# Nanobody mutants against a bacterial GIY-YIG nuclease

The target is a bacterial protein of the GIY-YIG nuclease superfamily.

Target sequence: MYFVYILQSQKDQSDYASITVDAEKRLLFNNAGYQRYTKAKIPWQIVRLEQFNNKREALIREREIKKKKSKRYIEWLIDCQNRGVVPTAVGAPGL

Starting nanobody, numbered sequentially along its chain: QVQLQESGGGLVQPGGSLRLSCAASGTNVGRNFMGWYRQAPGKERELVASILLPDYIKYAESVEGRFTISRDNVKNTLYLQMNSLKPEDTAMYYCRDVTYNSWGQGTQVTVSS

In silico complex, binder last:
Amino acid sequence: MYFVYILQSQKDQSDYASITVDAEKRLLFNNAGYQRYTKAKIPWQIVRLEQFNNKREALIREREIKKKKSKRYIEWLIDCQNRGVVPTAVGAPGL
Amino acid sequence: QVQLQESGGGLVQPGGSLRLSCAASGTNVGRNFMGWYRQAPGKERELVASILLPDYIKYAESVEGRFTISRDNVKNTLYLQMNSLKPEDTAMYYCRDVTYNSWGQGTQVTVSS
């Protein structure tokens, strides 16, 4: 079981996306200051979580999210998560 | 500053039900990663139920199907509905804001004949 997750800093609202097999442990690890990319902006909250059956699918999705390089797209994904709706290409914001 | 206050514990017979509450301030129960944990005498504190996101809820295997985590965003309160209680559910139950790594003081649940 693999997850693509998005962290949002509660300090400055910056985003960080990555992949994990255990979202809870990964959040605790980041907020304990053990990850170089995230320690300066603790605390973090997971604001998006997408589940995949295999690593290849999760890596493809992670790359897709990172390639967008769009705060608007990230905020749209977060909003979909909060509303319990599945994001679709039709509903995606323009970049 | 996060403050968490648990309530609703008590003594119940096997098969009984309890509803635990966790009133929170200084945090947003509806947004943050929240959880219920328990510690039985002589044992390590363990996860009972957590809600990471509105559509991502996790239960310990030993309580799945019997316990339900929920929250009321208006009251900023986290709940644990505990049904079909067993003696092995006897423990101190703690509310946790995992995002801020903050704990309540706990509420005792005792299940005995």
């Amino acid at each position: 079981m693999y997850f693509v997750y998005i962290l949002q800093s509660q300090k400055d609202q910056s985003d960080y996306a990555s992949i994990t097999v255990d979202a809870e442990k990964r959040l605790l690890f980041n907020n304990a200051g053990y990850q170089r990319y995230t320690k300066a902006k603790i605390p973090w909250q997971i604001v998006r979580l997408e589940q995949f059956n295999n690593k290849r699918e999760a890596l493809i999705r992670e790359r897709e999210i990172k390639k967008k390089k769009s705060k608007r797209y990230i905020e749209w994904l977060i909003d979909c998560q909060n509303r319990g709706v599945v994001p679709t290409a039709v509903g995606a914001p323009g970049l | 500053q996060v403050q968490l206050q648990e309530s609703g514990g008590g003594l119940v017979q096997p098969g009984g039900s309890l509803r635990l509450s966790c009133a929170a301030s200084g945090t947003n129960v509806g947004r943050n990663f929240m959880g219920w944990y328990r510690q039985a005498p002589g044992k390590e504190r363990e996860l009972v139920a957590s809600i990471l996101l509105p559509d991502y809820i996790k239960y310990a295997e030993s309580v799945e199907g019997r316990f339900t985590i929920s929250r009321d965003n208006v009251k900023n309160t986290l709940y644990l509905q505990m049904n079909s209680l067993k003696p092995e559910d006897t423990a101190m139950y703690y509310c946790r804001d995992v995002t801020y790594n903050s704990w309540g003081q706990g509420t005792q649940v005792t299940v005995s004949s």

Every structure here is predicted, and every binding outcome is computed from those structures, not measured.

## Pro54Leu and Tyr56Phe

In the binder's CDR2, Pro54 grazes target Gln81 and Asn82, while Tyr56 rests against target Phe3 and Leu49. What do Pro54Leu and Tyr56Phe do?

Prediction: The mutant is a far poorer predicted binder. It cannot be placed reliably on the target, so contacts offer no explanation.

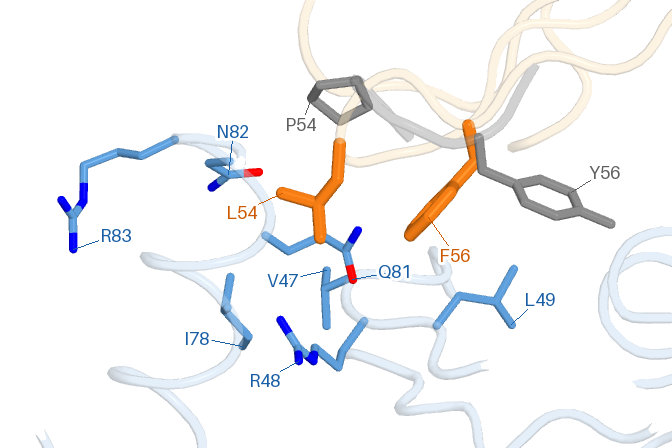
Pro54Leu and Tyr56Phe are overlaid on the parent's pose near target Leu49, Gln81 and Asn82, with old side chains gray, new ones orange and target residues blue. Dashes in these pictures mark polar contacts in a single prediction; the description keeps to bonds found in a majority of the models.

## Phe33Leu and Pro54Lys

Phe33 in CDR1 lies against target Glu24 and Leu27, and Pro54 skims target Gln81 and Asn82. How do Phe33Leu and Pro54Lys fare?

Prediction: They are predicted to diminish binding greatly, and the docking is uncertain. Losing an aromatic face or proline's rigidity could be responsible.

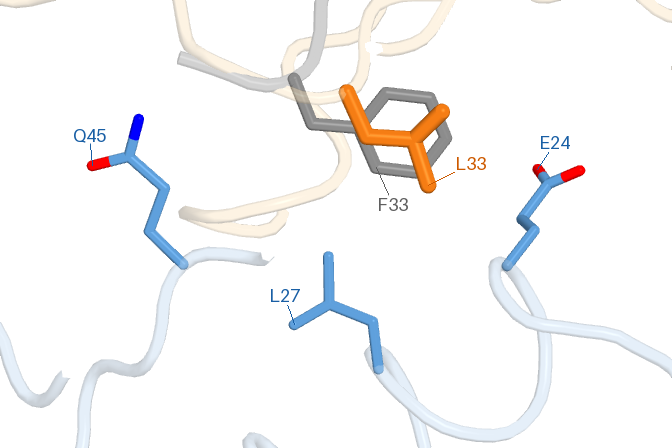
Phe33Leu is shown beside target Glu24, Leu27 and Gln45.

## Leu53Phe and Thr99Gly

Leu53 in CDR2 covers the target's Ile46–Leu49 strand and Gln81. Thr99 in CDR3 hydrogen-bonds to target Gln45 and, through its backbone, target Asn31. What follows from Leu53Phe and Thr99Gly?

Prediction: This mutant is predicted to bind more tightly and becomes the parent sequence. Phe53 keeps leucine's partners, and Gly99 retains only the backbone bond. Binder Asn32 now meets target Gln45 and binder Phe33 adds target Ala23 and Ile46, although binder Asp55 loses its bond to target Gln81. Closer packing may outweigh the lost hydrogen bonds, but neither change can be credited alone.

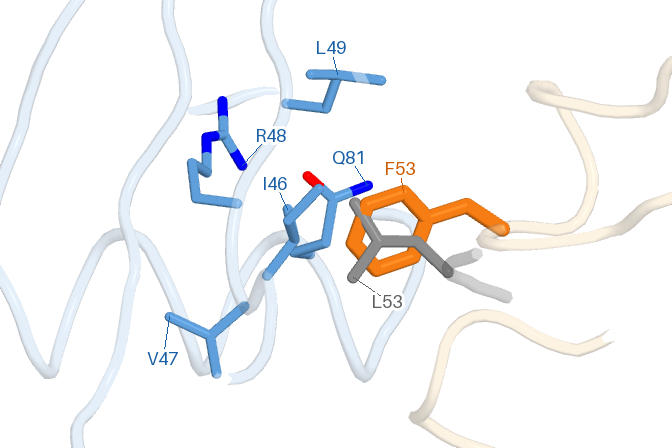
Leu53Phe is shown with target Ile46 through Leu49 and Gln81.

## Phe53Trp and Gly99Ala

Binder Phe53 spans that target strand, and Gly99 bonds to target Asn31. What happens when Phe53Trp and Gly99Ala enlarge both?

Prediction: Binding is predicted to be much weaker, with no dependable placement. Crowding at either site is a possible cause.

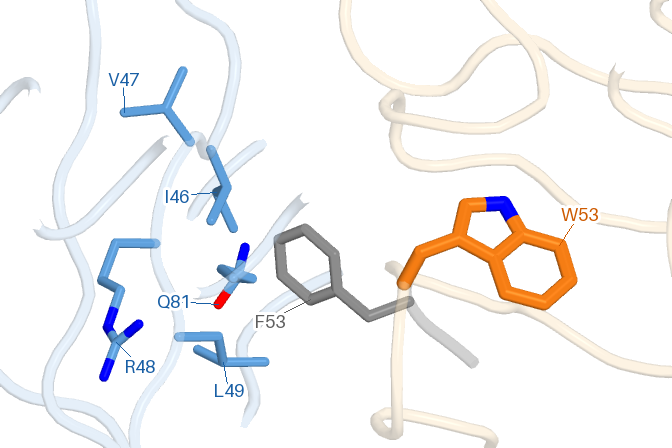
Phe53Trp appears with target Ile46 through Leu49 and Gln81.

## Leu52Ile and Gly99Asp

Leu52 in CDR2 touches target Ile46, while the Gly99 backbone holds target Asn31. What comes of Leu52Ile and Gly99Asp?

Prediction: The result is a poorer predicted binder. Both contacts survive, and hydrogen bonds even appear elsewhere to target Gln10 and Gln45, though some packing is lost. The contacts give no clear explanation, but partly burying aspartate's charge may be costly.

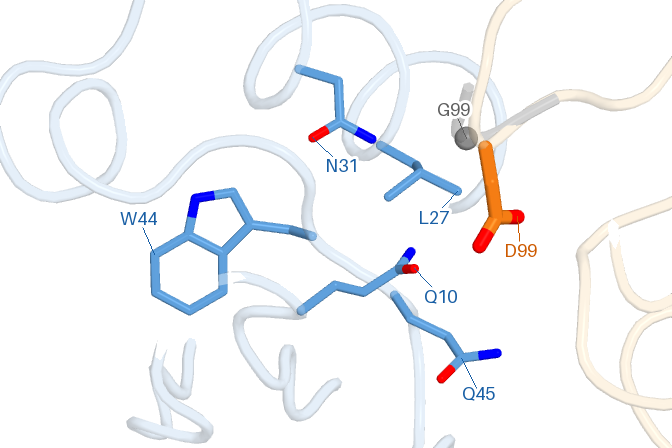
Gly99Asp is drawn near target Asn31, Trp44 and Gln45.

## Phe33Ile and Tyr56Phe

Binder Phe33 sits among target Ala23, Glu24, Leu27 and Ile46, and Tyr56 meets target Phe3, Ala23 and Leu49. What is the effect of Phe33Ile and Tyr56Phe?

Prediction: Predicted binding diminishes sharply, and no trustworthy arrangement emerges. Branched isoleucine may fit the ring's space badly, though the missing tyrosine hydroxyl could also matter.

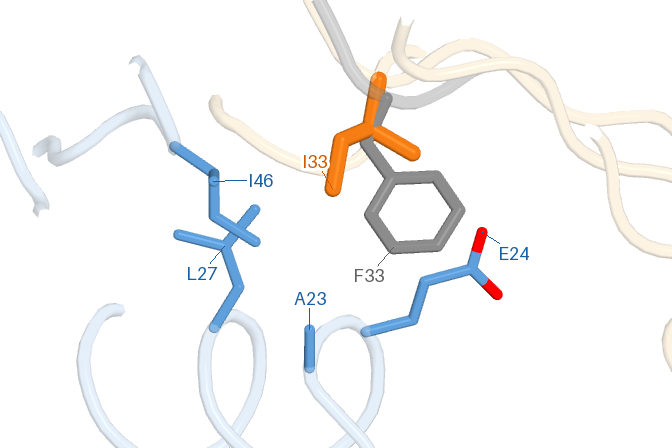
Phe33Ile is shown among target Ala23, Glu24, Leu27 and Ile46.

## Asn32Gln and Phe53Arg

Asn32 in CDR1 leans on target Gln45, and Phe53 lies along the target strand. How does the binder respond to Asn32Gln and Phe53Arg?

Prediction: It is predicted to bind far more weakly, and its position is unresolved. Arginine may be unwelcome beside hydrophobic residues and the target's positively charged Arg48.

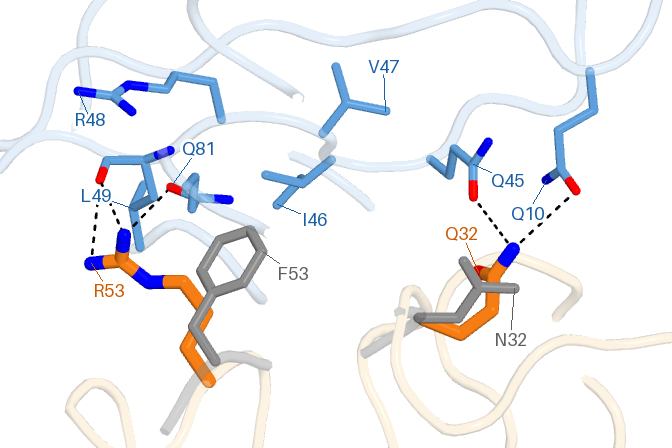
Asn32Gln and Phe53Arg appear with target Gln10, Gln45 through Leu49 and Gln81.

## Lys58Arg and Tyr100Gly

Lys58 in CDR2 only brushes target Asp22, while Tyr100 in CDR3 rests on target Pro43 and Gln45. Where do Lys58Arg and Tyr100Gly lead?

Prediction: The pair is predicted to diminish binding. Arg58 forms salt bridges with target Asp22 and Glu24, but Gly100 makes no lasting contact. The new charge pairs apparently cannot make up for the lost aromatic packing.

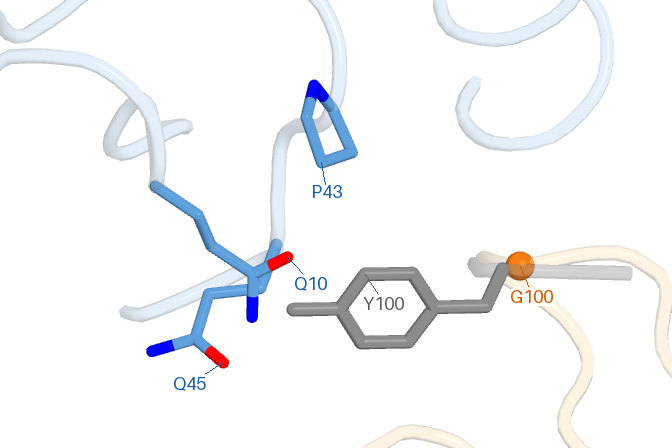
Tyr100Gly is shown beside target Gln10, Pro43 and Gln45.

## Asn32Ser and Val98Ala

Binder Asn32 contacts target Gln45, and Val98 in CDR3 meets Glu24 and Leu28 on a target helix. What if Asn32Ser and Val98Ala shorten both?

Prediction: This is a poorer predicted binder. Ser32 scarcely reaches target Gln45 and Ala98 only grazes target Leu27 and Leu28, suggesting that the smaller side chains leave gaps.

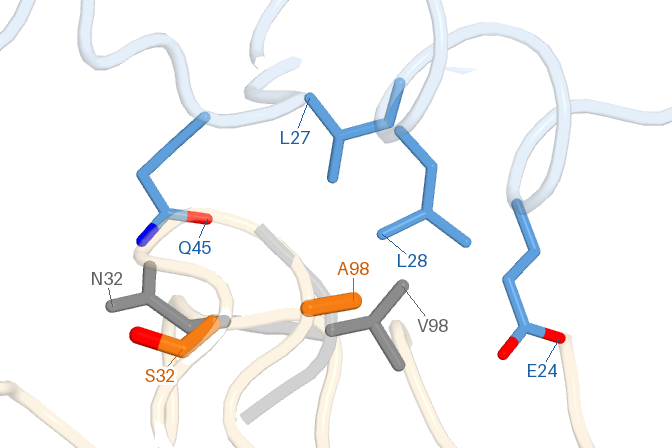
Asn32Ser and Val98Ala are drawn with target Glu24, Leu27, Leu28 and Gln45.

## Phe33Tyr and Tyr56Lys

Binder Phe33 bridges that target helix and target Ile46, while Tyr56 covers target Phe3, Ala23 and Leu49. What do Phe33Tyr and Tyr56Lys bring?

Prediction: The mutant is expected to bind more weakly. Tyr33 keeps most of its partners but loses target Ala23, and Lys56 merely skims target Leu49 and Gln51. Reduced nonpolar contact is a plausible reason.

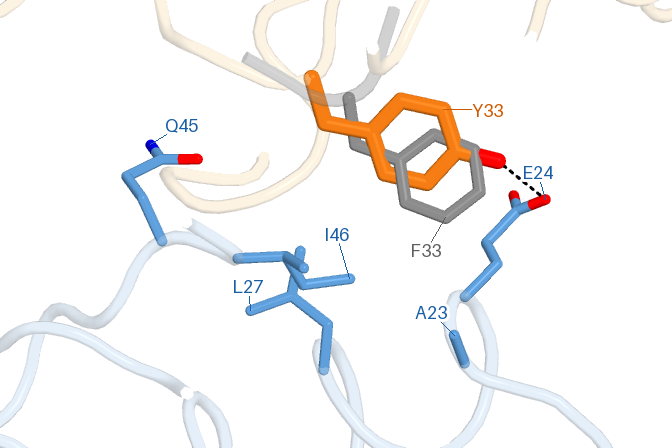
Phe33Tyr appears among target Ala23, Glu24, Leu27 and Ile46.

## Leu52Glu and Phe53Ile

Binder Leu52 meets target Ile46, and Phe53 spans target Ile46 through Leu49 and Gln81. How do Leu52Glu and Phe53Ile compare?

Prediction: They make a poorer predicted binder. Glu52 shifts to target Leu49 and Ile53 keeps only target Leu49 and Gln81, although binder Asp55 regains its hydrogen bond. Thinner hydrophobic coverage of the strand probably contributes.

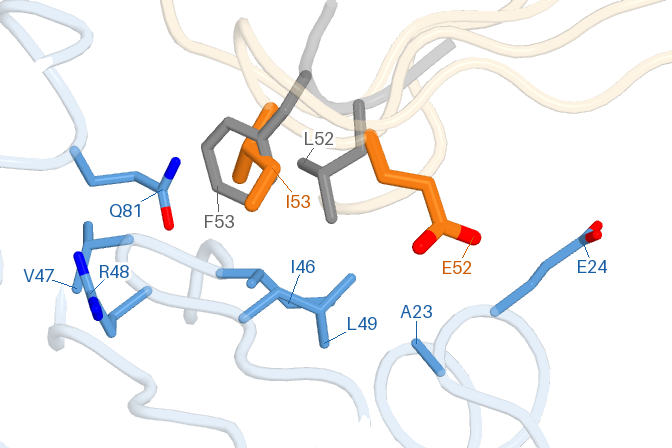
Leu52Glu and Phe53Ile are shown with target Ile46 through Leu49 and Gln81.

## Phe53Leu and Arg96Val

Binder Phe53 covers the target strand, while Arg96 in CDR3 forms a salt bridge with target Glu24 and touches target Leu28. What results from Phe53Leu and Arg96Val?

Prediction: Much weaker binding is predicted. Leu53 retains only target Gln81, and Val96 has no stable partner. Target Glu24 also loses its bond to binder Tyr37, pairing instead with binder Ser50 and Lys58. Since Leu53 covers the strand in the starting design, losing arginine may be what unsettles the interface.

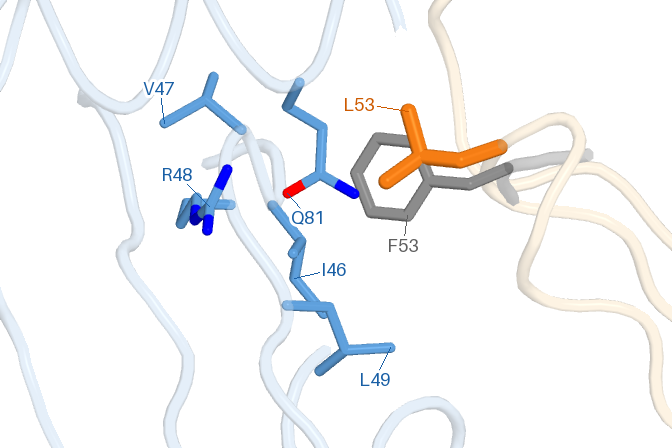
Phe53Leu is drawn beside target Ile46 through Leu49 and Gln81.

## Asn32Thr and Leu52Phe

Binder Asn32 and Leu52 rest on target Gln45 and Ile46, respectively. What happens with Asn32Thr and Leu52Phe?

Prediction: The changes are predicted to diminish binding greatly. Thr32 hardly reaches target Gln45. Phe52 takes up target Ile46, Val47 and Leu49, while binder Phe53 leaves most of the strand and bonds to target Gln81. The neighboring rings may compete, but this does not clearly explain so large a drop.

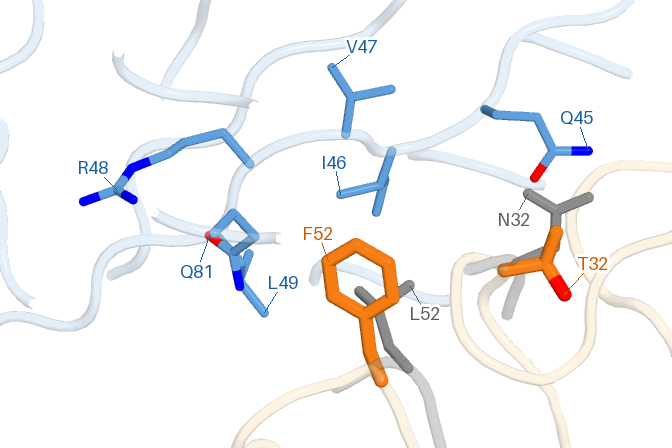
Asn32Thr and Leu52Phe appear with target Gln45 through Leu49 and Gln81.

## Asn32Tyr and Tyr56Pro

Binder Asn32 touches target Gln45, and Tyr56 lies against target Phe3, Ala23 and Leu49. What comes of Asn32Tyr and Tyr56Pro?

Prediction: Together they are predicted to boost binding, and this mutant becomes the parent sequence. Tyr32 keeps target Gln45 and adds a hydrogen bond to target Gln10, while Pro56 makes no persistent contact. Binder Leu52 extends onto target Arg48 and Leu49 as binder Phe53 withdraws from target Ile46 through Arg48. Tyrosine's reach, a loop stiffened by proline, or both could account for the gain.

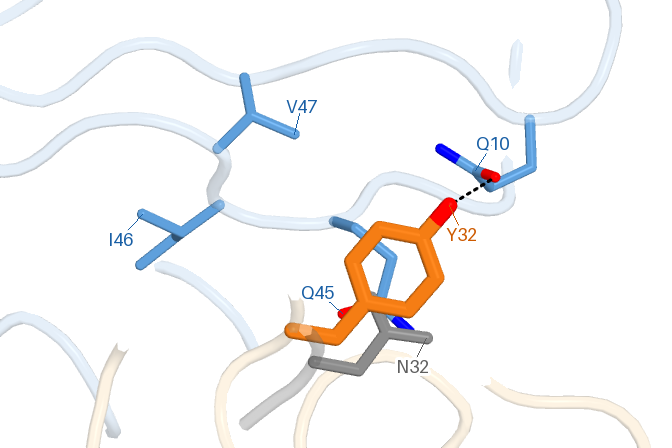
Asn32Tyr is shown near target Gln10, Gln45, Ile46 and Val47.

## Tyr32Asn and Pro54Ser

Binder Tyr32 engages target Gln10 and Gln45, and Pro54 now rests on target Gly84. How do Tyr32Asn and Pro54Ser fare?

Prediction: They yield a far poorer predicted binder. Asn32 keeps only target Gln45, Ser54 has no consistent partner, and binder Phe53 loses a backbone bond to target Gln81. Shorter reach and a looser CDR2 may both contribute.

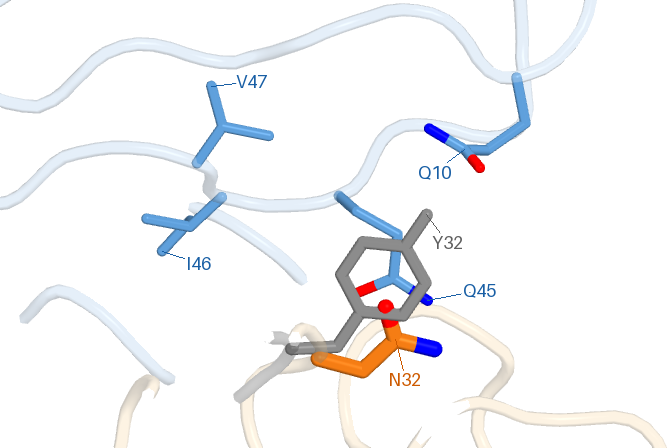
Tyr32Asn is drawn near target Gln10, Gln45, Ile46 and Val47.

## Pro54Gly and Tyr100Trp

Binder Pro54 touches target Gly84, while Tyr100 hydrogen-bonds to target Gln10 and lies on target Pro43 and Gln45. What do Pro54Gly and Tyr100Trp do?

Prediction: The mutant is predicted to bind more weakly. Gly54 loses steady contact, and binder Phe53 returns to the strand. Trp100 still touches target Gln10 and Pro43, but without the hydrogen bond. The missing hydroxyl or added loop flexibility may be the cost.

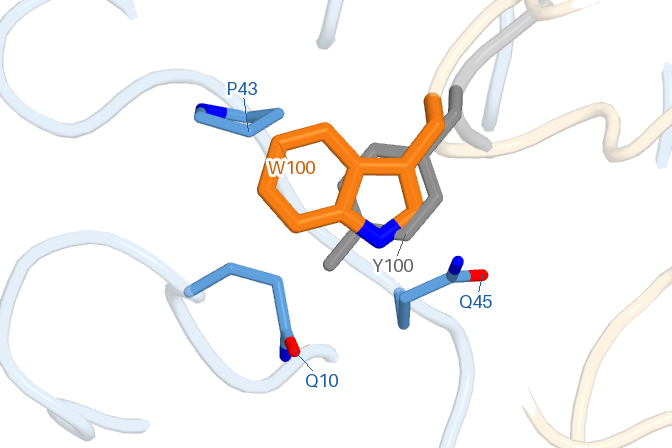
Tyr100Trp appears beside target Gln10, Pro43 and Gln45.

## Arg31Gln and Gly99Ser

Arg31 in CDR1 leans on target Asn82, and the Gly99 backbone bonds to target Asn31. What follows from Arg31Gln and Gly99Ser?

Prediction: Computed binding diminishes steeply. The complex cannot be modelled with confidence, so the cause remains open.

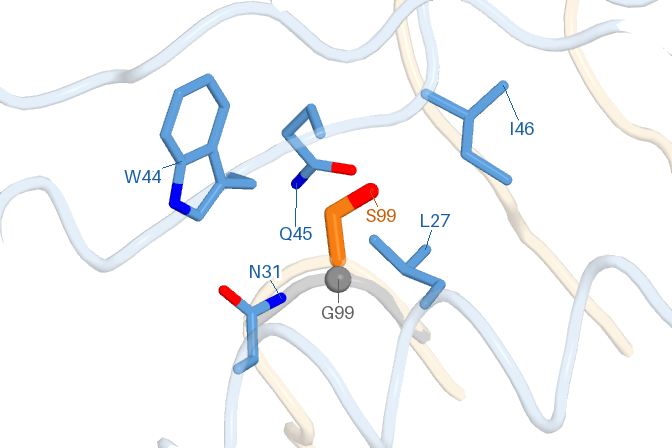
Gly99Ser is overlaid on the parent's pose near target Asn31, Trp44 and Gln45.

## Phe53Leu and Val98His

Binder Phe53 touches target Asn82 and bonds through its backbone to target Gln81, while Val98 sits against target Leu27 and Leu28. What is the effect of Phe53Leu and Val98His?

Prediction: This is a much poorer predicted binder, with no reliable docking. Larger, polar histidine may suit the leucine patch badly, though the lost phenyl ring could also matter.

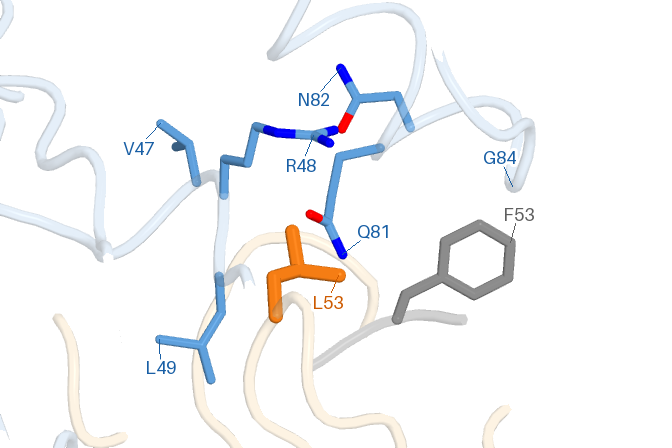
Phe53Leu is overlaid on the parent's pose near target Leu49, Gln81 and Asn82.

## Which sequence comes out ahead?

The best design carries Asn32Tyr, Leu53Phe, Tyr56Pro and Thr99Gly. It is a far better predicted binder than the starting nanobody, and its interface is modelled with moderate confidence.

Final sequence: QVQLQESGGGLVQPGGSLRLSCAASGTNVGRYFMGWYRQAPGKERELVASILFPDPIKYAESVEGRFTISRDNVKNTLYLQMNSLKPEDTAMYYCRDVGYNSWGQGTQVTVSS

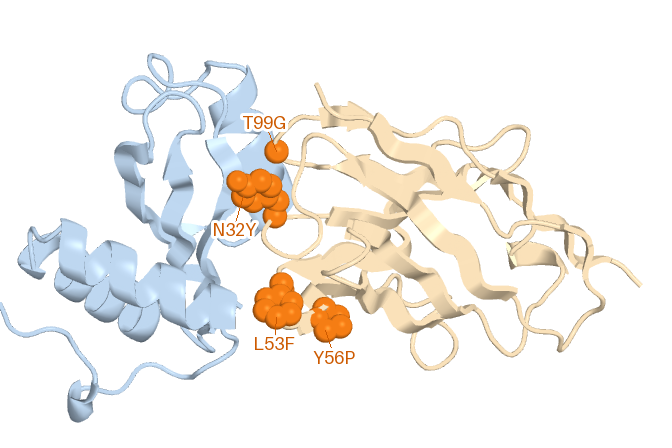
The final complex shows the target in pale blue and the binder in pale orange, with side chains that differ from the start as orange spheres.

## What does this target want from a binder?

Because the changes come in pairs, preferences at single positions are inferences. At the target helix bearing Glu24, Leu27 and Leu28, the predictions favor the binder's aromatic Phe33 and compact, nonpolar Val98, with Arg96 and framework Tyr37 satisfying the glutamate.

Around target Gln10, Pro43 and Gln45, they favor tyrosines at binder positions 32 and 100, which combine ring packing with hydrogen bonding. Nearby, binder Gly99 needs no side chain to bond to target Asn31.

Along the target's Ile46–Leu49 strand and its Gln81–Gly84 stretch, they favor a hydrophobic CDR2 with Leu52, Phe53 and Pro54. Binder position 56 need not touch the target, at least as proline alongside Tyr32.

The predictions disfavor mutants that put charge at binder positions 52 or 53, replace Phe33, Pro54 or Arg96, shrink Val98 or Tyr100, or add a side chain at Gly99. Extra salt bridges or hydrogen bonds do not by themselves make a better predicted binder when packing is lost.